Nanobody changes against a chagasin domain protein

The target is a proteinase inhibitor I42 chagasin domain-containing protein from Bacillales, possibly a single domain of it.

Target sequence: MQQVGLESNGQMLTLQVQKQLEILLPSNPTTGYMWVEIHKGDMKFFRLDSSDIITDGSIEQYGKGGHQRWLITSISPGQSDILFRYQQPWDDTTIDQTFQLTVVVSV

Starting nanobody, numbered sequentially along the chain: QVQLVESGGGLVQAGDSLRLSCAASGRTSGVHAMGWFRQAPGKERERVASIMLVDGTTDYADSVKGRFTISRDNAKRTLYLQMNTLKPEDTAVYYCAAFTMTYNTYWGQGTQVTVSS

All structures and binding outcomes here come from computed models of the complex, with nothing measured.

The first mutant changes the binder's asparagine 104 to aspartate, and the likely result is a loss in predicted affinity. Asn104, in CDR3, has no steady contact with the target, yet the aspartate version yields no reliable pose. The added negative charge may disturb the loop or its approach to the target, but the contacts offer no explanation. The starting design remains the reference, the design that each mutant is built on and compared with.

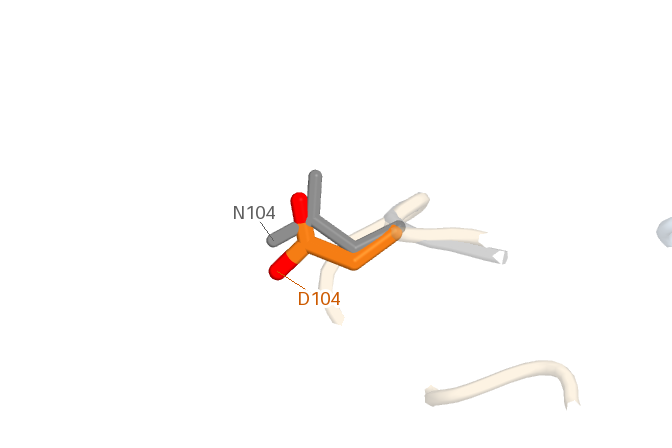
Asparagine 104 to aspartate, with the old side chain gray and the new one orange; target residues, blue in close-ups, are too distant to be drawn here. These views use one predicted model apiece and draw its polar contacts as dashes; some don't hold up in repeat predictions, and the text doesn't count them.

Computationally, the binder carrying serine 50 to alanine binds more favorably than the reference. Both side chains at this CDR2 position lie against target Trp90, and removing the hydroxyl probably gives the indole ring a better-matched nonpolar neighbor. Binder Met52 also gains contact with target Met34 and Pro89, while binder Asp55 forms a hydrogen bond to the backbone of target Thr30. This mutant becomes the reference.

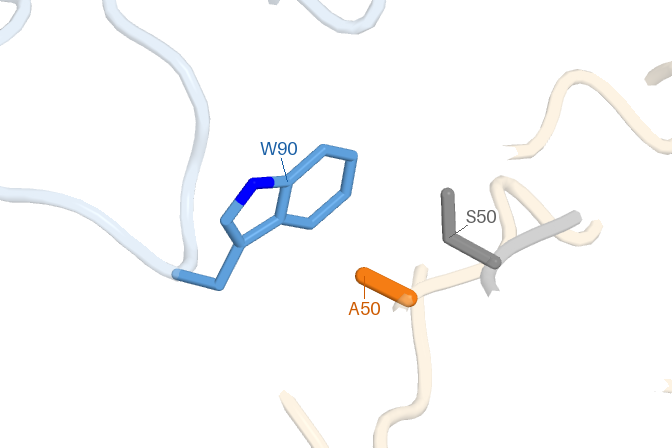
Serine 50 to alanine, with target Trp90.

Carrying tyrosine 103 to phenylalanine in CDR3, the binder is predicted to attach about as firmly as the reference. The tyrosine touches target Val36, Ile38 and Asp92 and hydrogen-bonds to Asp92. Phenylalanine keeps only the Ile38 contact and a backbone hydrogen bond with target Glu37. The bond to Asp92 therefore seems to add little, perhaps because water can satisfy the same groups. Tyr103 stays for the next mutant.

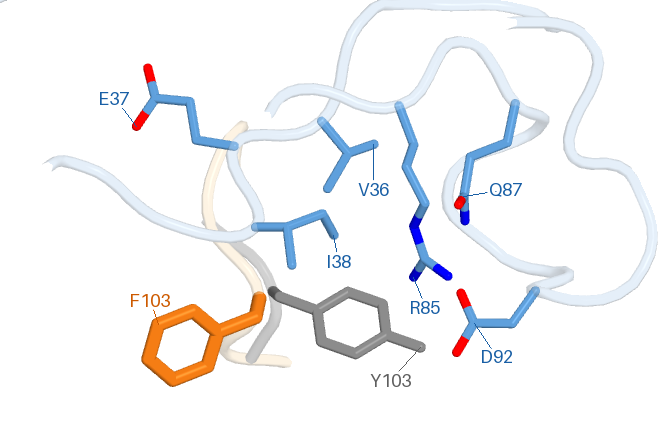
Tyrosine 103 to phenylalanine, with target Val36, Glu37, Ile38 and Asp92.

Once threonine 102 is changed to methionine, the binder is expected to bind much as before. The CDR3 threonine only grazes target Val36, Glu37 and Lys40, whereas the longer methionine rests on Lys40. Contact with a flexible, charged side chain probably buries too little surface to matter, and the change is not kept.

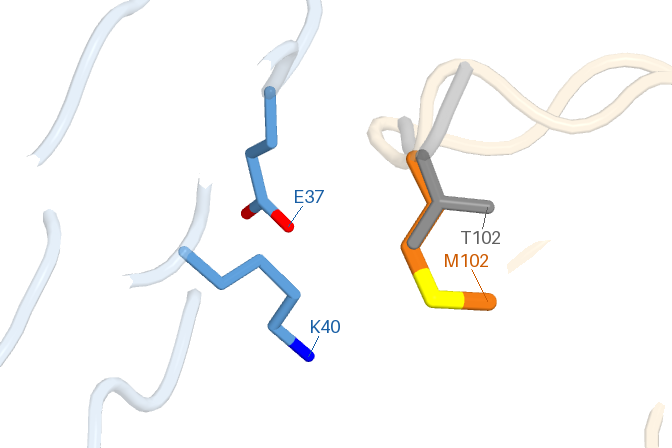
Threonine 102 to methionine, with target Glu37 and Lys40.

For phenylalanine 99 to leucine, the prediction is a large loss in affinity. Phe99 in CDR3 lies against target Pro89 and Trp90, and with leucine the model finds no dependable binding position. Aromatic rings pair well with both proline and tryptophan, and a smaller, branched side chain probably cannot supply the same flat surface. Phe99 is retained.

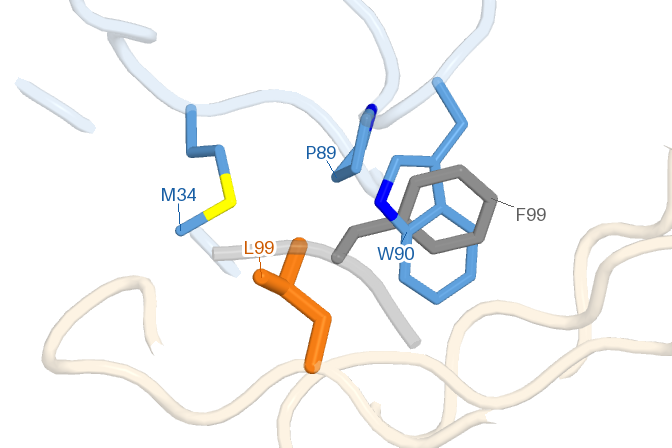
Phenylalanine 99 to leucine, with target Met34, Pro89 and Trp90.

In the model, the binder with aspartate 59 to glutamine binds less favorably than the reference. This CDR2 residue gives up its contact with target Trp90 for a hydrogen bond to target Gln88. Binder Met52 also loses target Pro89, and binder Tyr103 loses its backbone bond with target Glu37. The new hydrogen bond apparently does not repay these losses, so Asp59 stays.

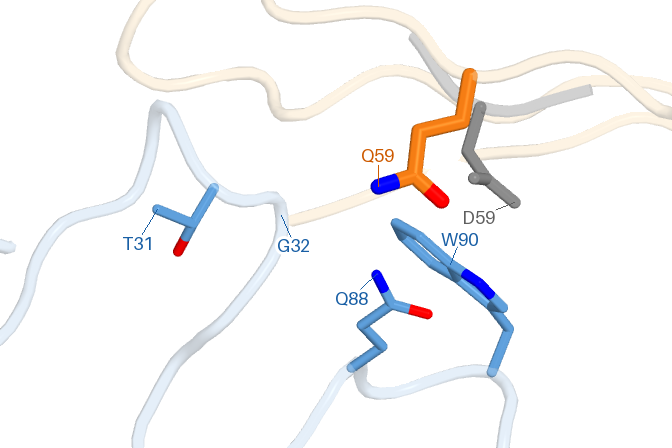
Aspartate 59 to glutamine, with target Gln88 and Trp90.

With aspartate 55 to asparagine, the binder is expected to hold the target with about equal firmness. The CDR2 aspartate touches target Thr30 and hydrogen-bonds to its backbone. Asparagine moves both interactions to target Pro29, and binder Ala33 picks up target Pro89. This looks like an even exchange, with no need for a negative charge at 55. The reference is unchanged.

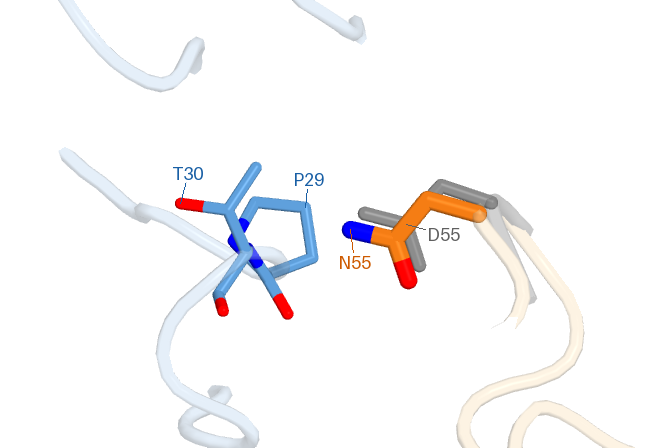
Aspartate 55 to asparagine, with target Pro29 and Thr30.

Once tyrosine 103 is changed to leucine, the binder is predicted to bind the target more tightly. Leucine touches only target Ile38, giving up the tyrosine's interactions with Val36, Glu37 and Asp92. Elsewhere, binder Asp55 gains target Pro29 and binder Met101 loses its packing against target Glu37. The contacts do not readily explain the gain, though the neutral result with phenylalanine suggests that a smaller side chain may fit more easily than a ring. The reference now carries Ala50 and Leu103.

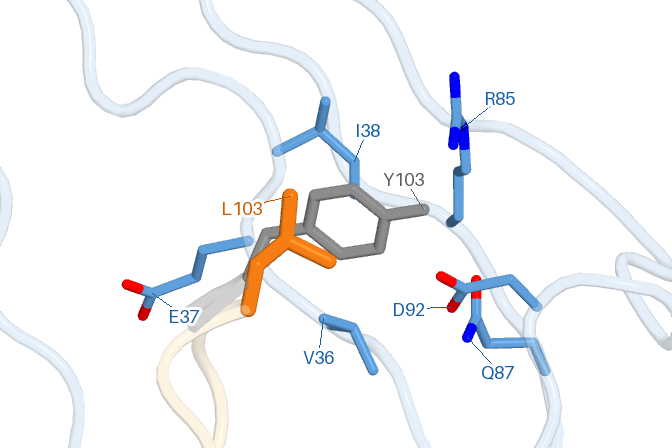
Tyrosine 103 to leucine, with target Val36, Glu37, Ile38 and Asp92.

The model's reading of aspartate 55 to phenylalanine is probably no real difference in affinity. The ring keeps contact with target Pro29 and Thr30 and reaches Ile59, but cannot make the aspartate's hydrogen bond to the Thr30 backbone. Binder Thr57 bonds to that backbone instead, while binder Val54 loses target Pro29. Gains and losses seem to cancel, and Asp55 stays.

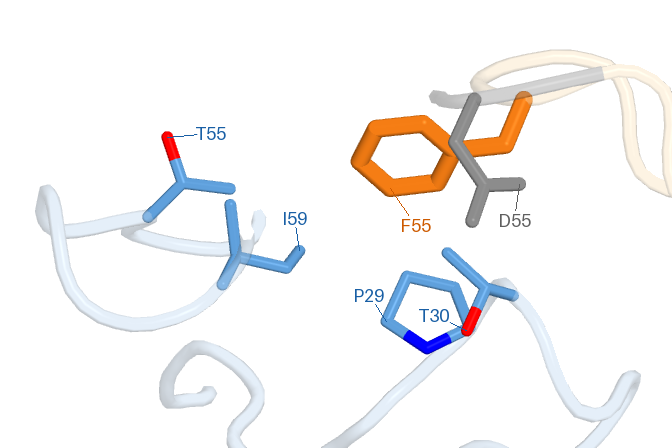
Aspartate 55 to phenylalanine, with target Pro29, Thr30, Thr55 and Ile59.

Computationally, the binder carrying threonine 57 to arginine binds less well than the reference. The CDR2 threonine simply rests on target Thr30, while arginine adds a hydrogen bond to its backbone and contact with target Thr31. However, binder Met52 loses target Met34 and Pro89, and binder Asp55 loses target Pro29. The long side chain may gain its own contacts by unseating the rest of the loop. The change is dropped.

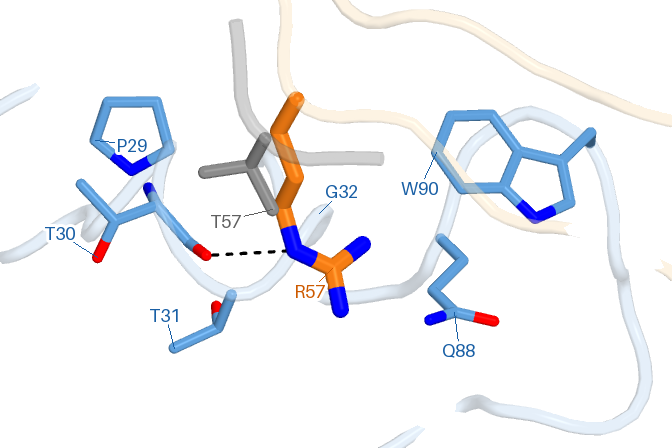
Threonine 57 to arginine, with target Pro29, Thr30 and Thr31.

Carrying alanine 33 to serine in CDR1, the binder is predicted to attach less firmly. Either residue touches target Trp90, but with serine, binder Met52 no longer reaches target Pro89. As at position 50, a hydroxyl seems a poorer neighbor for the tryptophan than a plain methyl group. Ala33 is kept.

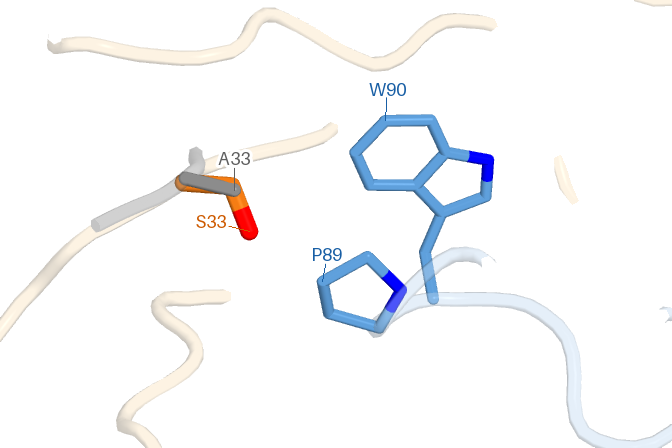
Alanine 33 to serine, with target Pro89 and Trp90.

With histidine 32 to lysine in place, the binder is expected to bind more tightly. Lysine preserves this CDR1 position's contact with target Met34 and adds a salt bridge to target Asp52. Its hydrocarbon stem can lie along the methionine while its charged tip meets the carboxylate, which probably outweighs the packing lost between binder Asp55 and target Thr30. Lys32 joins Ala50 and Leu103 in the reference.

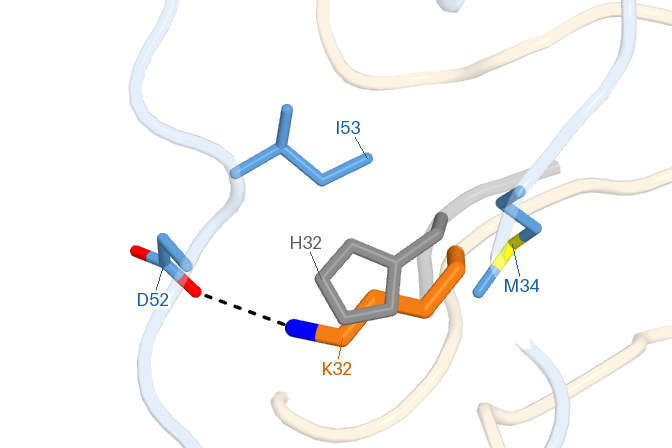
Histidine 32 to lysine, with target Met34, Asp52 and Ile53.

On this reference, aspartate 55 to phenylalanine again reads as little change in predicted affinity. The ring spreads over target Pro29, Thr30, Thr55, Ile59 and Glu60. Binder Thr57 again takes over the bond to the target's Thr30 backbone, binder Asp59 hydrogen-bonds to target Trp90, and binder Val54 loses target Pro29. Even this broader footprint brings no clear benefit, perhaps because the added contacts are shallow. Asp55 remains.

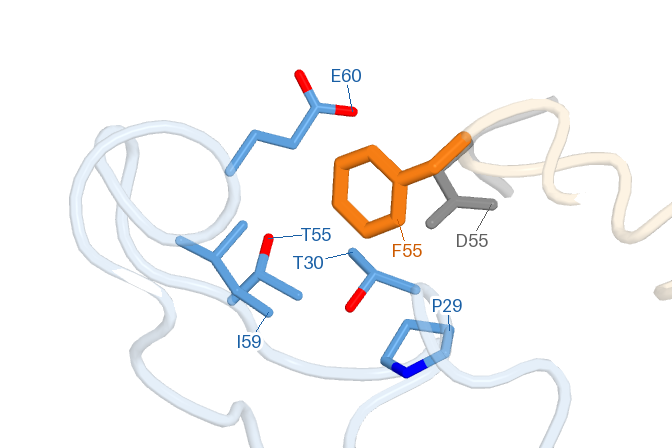
Aspartate 55 to phenylalanine, with target Pro29, Thr30, Thr55, Ile59 and Glu60.

In the model, the binder with leucine 103 to asparagine binds comparably to the reference. Asparagine touches target Ile38 just as leucine does. Since a polar residue of similar size serves about as well, leucine's advantage over tyrosine probably owes more to size than to hydrophobicity. Leu103 is kept.

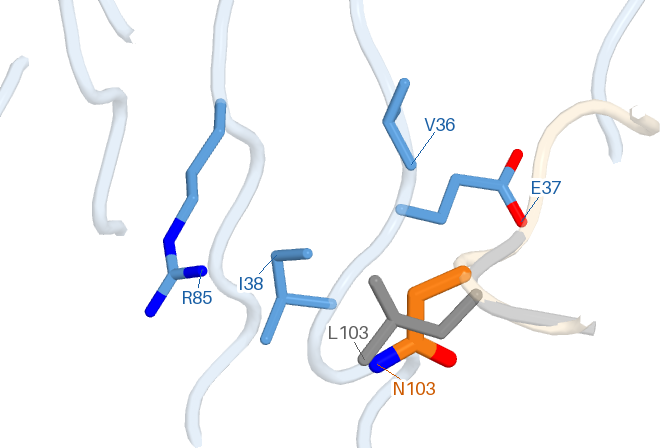
Leucine 103 to asparagine, with target Val36, Glu37 and Ile38.

Carrying alanine 33 to isoleucine, the binder is predicted to attach far less firmly. Alanine touches only target Trp90, whereas isoleucine also reaches Met34 and Pro89, and binder framework residue Phe37 gains contact with target Trp90. But binder Met52 loses target Met34, Pro89 and Trp90, suggesting that the branched side chain crowds it out. Together with the serine result, this points to a site that needs something both small and nonpolar. Ala33 stays.

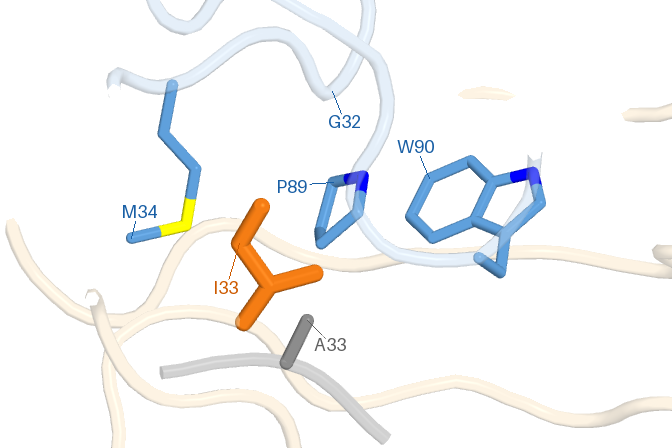
Alanine 33 to isoleucine, with target Gly32, Met34, Pro89 and Trp90.

Once threonine 102 is changed to proline, the binder is expected to bind more loosely. The threonine merely brushes the target, while proline sits against target Glu37 and Lys40. Binder Ala33 and Leu103 gain target Pro89 and Val36, respectively, but binder Met101 loses target Met34 and Ser50 along with its backbone hydrogen bond to Glu37. Because methionine is tolerated at 102, the likely cause is proline's restriction of the loop backbone. The change is not kept.

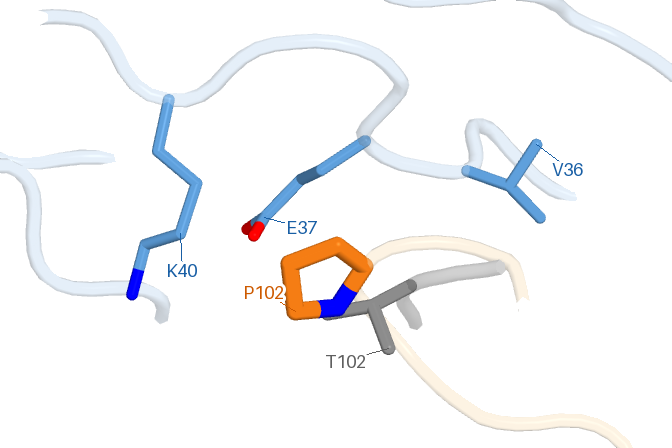
Threonine 102 to proline, with target Val36, Glu37 and Lys40.

Tested on the current reference, phenylalanine 99 to leucine again points to a large loss in predicted affinity. In place of the ring's contact with target Pro89 and Trp90, there is once more no trustworthy pose. Lys32 and Leu103 in the binder apparently cannot make up for the missing ring, and Phe99 stays.

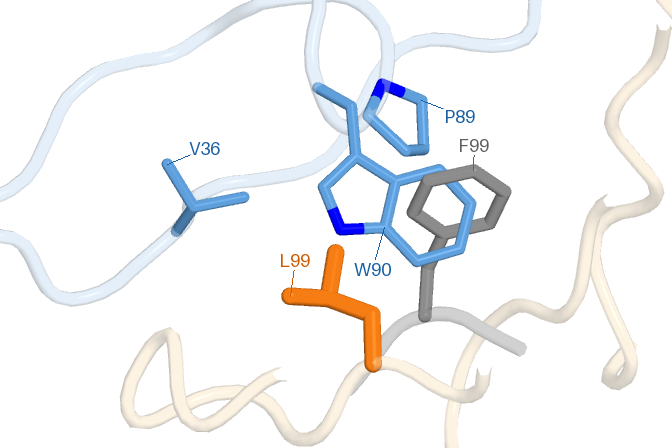
Phenylalanine 99 to leucine, with target Val36, Pro89 and Trp90.

Computationally, the binder carrying alanine 50 to leucine binds far less favorably than the reference. Leucine still touches target Trp90, but the binder shifts on the target. Binder Lys32, Ala33 and Met52 lose target Met34, Trp90 and Gly32, respectively, while binder Phe37 and Leu103 gain target Trp90 and Val36. The larger side chain probably takes up room that the tryptophan needs. Ala50 is retained.

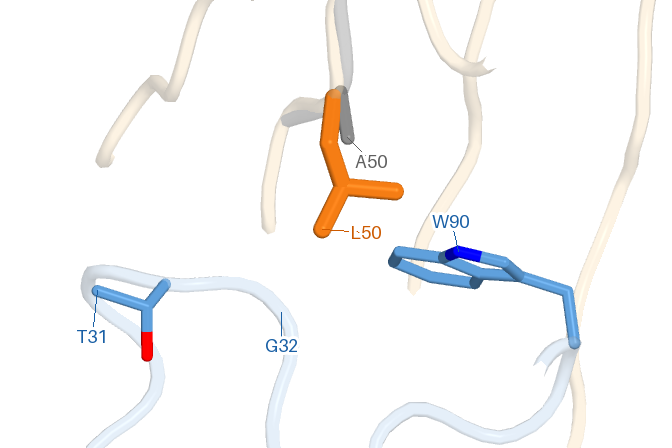
Alanine 50 to leucine, with the old binder laid onto the new pose and target Thr31, Gly32 and Trp90 drawn.

With methionine 52 to leucine, the binder is predicted to hold the target less firmly. The CDR2 methionine spans target Pro29, Gly32, Met34, Pro89 and Trp90. Leucine keeps all of these except Met34, and binder Ala33 gains target Pro89. Methionine's longer, unbranched chain probably follows this surface better, and the change is dropped.

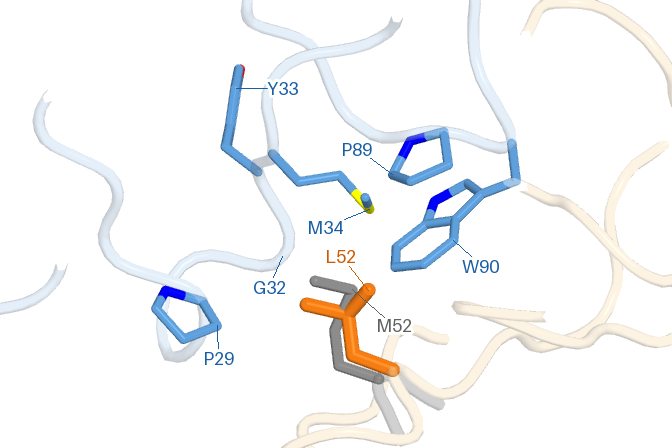
Methionine 52 to leucine, with target Pro29, Gly32, Met34, Pro89 and Trp90.

The best design overall combines serine 50 to alanine, tyrosine 103 to leucine and histidine 32 to lysine. It is predicted to bind far better than the starting nanobody, and its interface is modelled with confidence.

Final sequence: QVQLVESGGGLVQAGDSLRLSCAASGRTSGVKAMGWFRQAPGKERERVAAIMLVDGTTDYADSVKGRFTISRDNAKRTLYLQMNTLKPEDTAVYYCAAFTMTLNTYWGQGTQVTVSS

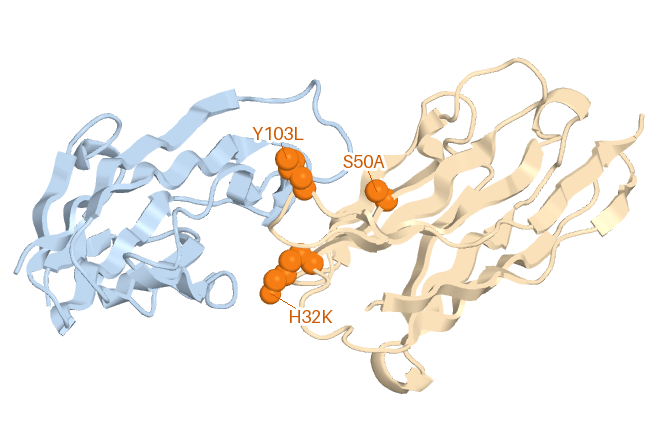
The final complex, with the target pale blue, the binder pale orange and the side chains that differ from the start shown as orange spheres.

The predictions favor a binder that fits closely around the target's Pro89 and Trp90. That means an aromatic ring at binder position 99, a flexible methionine at 52 that also reaches target Met34, and small nonpolar alanines at 33 and 50. Aspartate is preferred to glutamine at 59, beside the same tryptophan. Lysine suits 32, where it can pair with target Asp52. In CDR3, the models keep Met101 against target Met34 and Trp70 with its backbone bonded to Glu37, and they favor a medium-sized side chain at 103, polar or not. Position 55 tolerates quite different residues, and 102 accepts methionine, without clear gain at either.

The models argue against hydroxyls or extra bulk at 33 and 50, leucine at 52 or 99, arginine at 57, proline at 102 and aspartate at 104. In these predictions, new contacts made by a changed residue tend not to pay when they displace Met52 or Met101 from the target.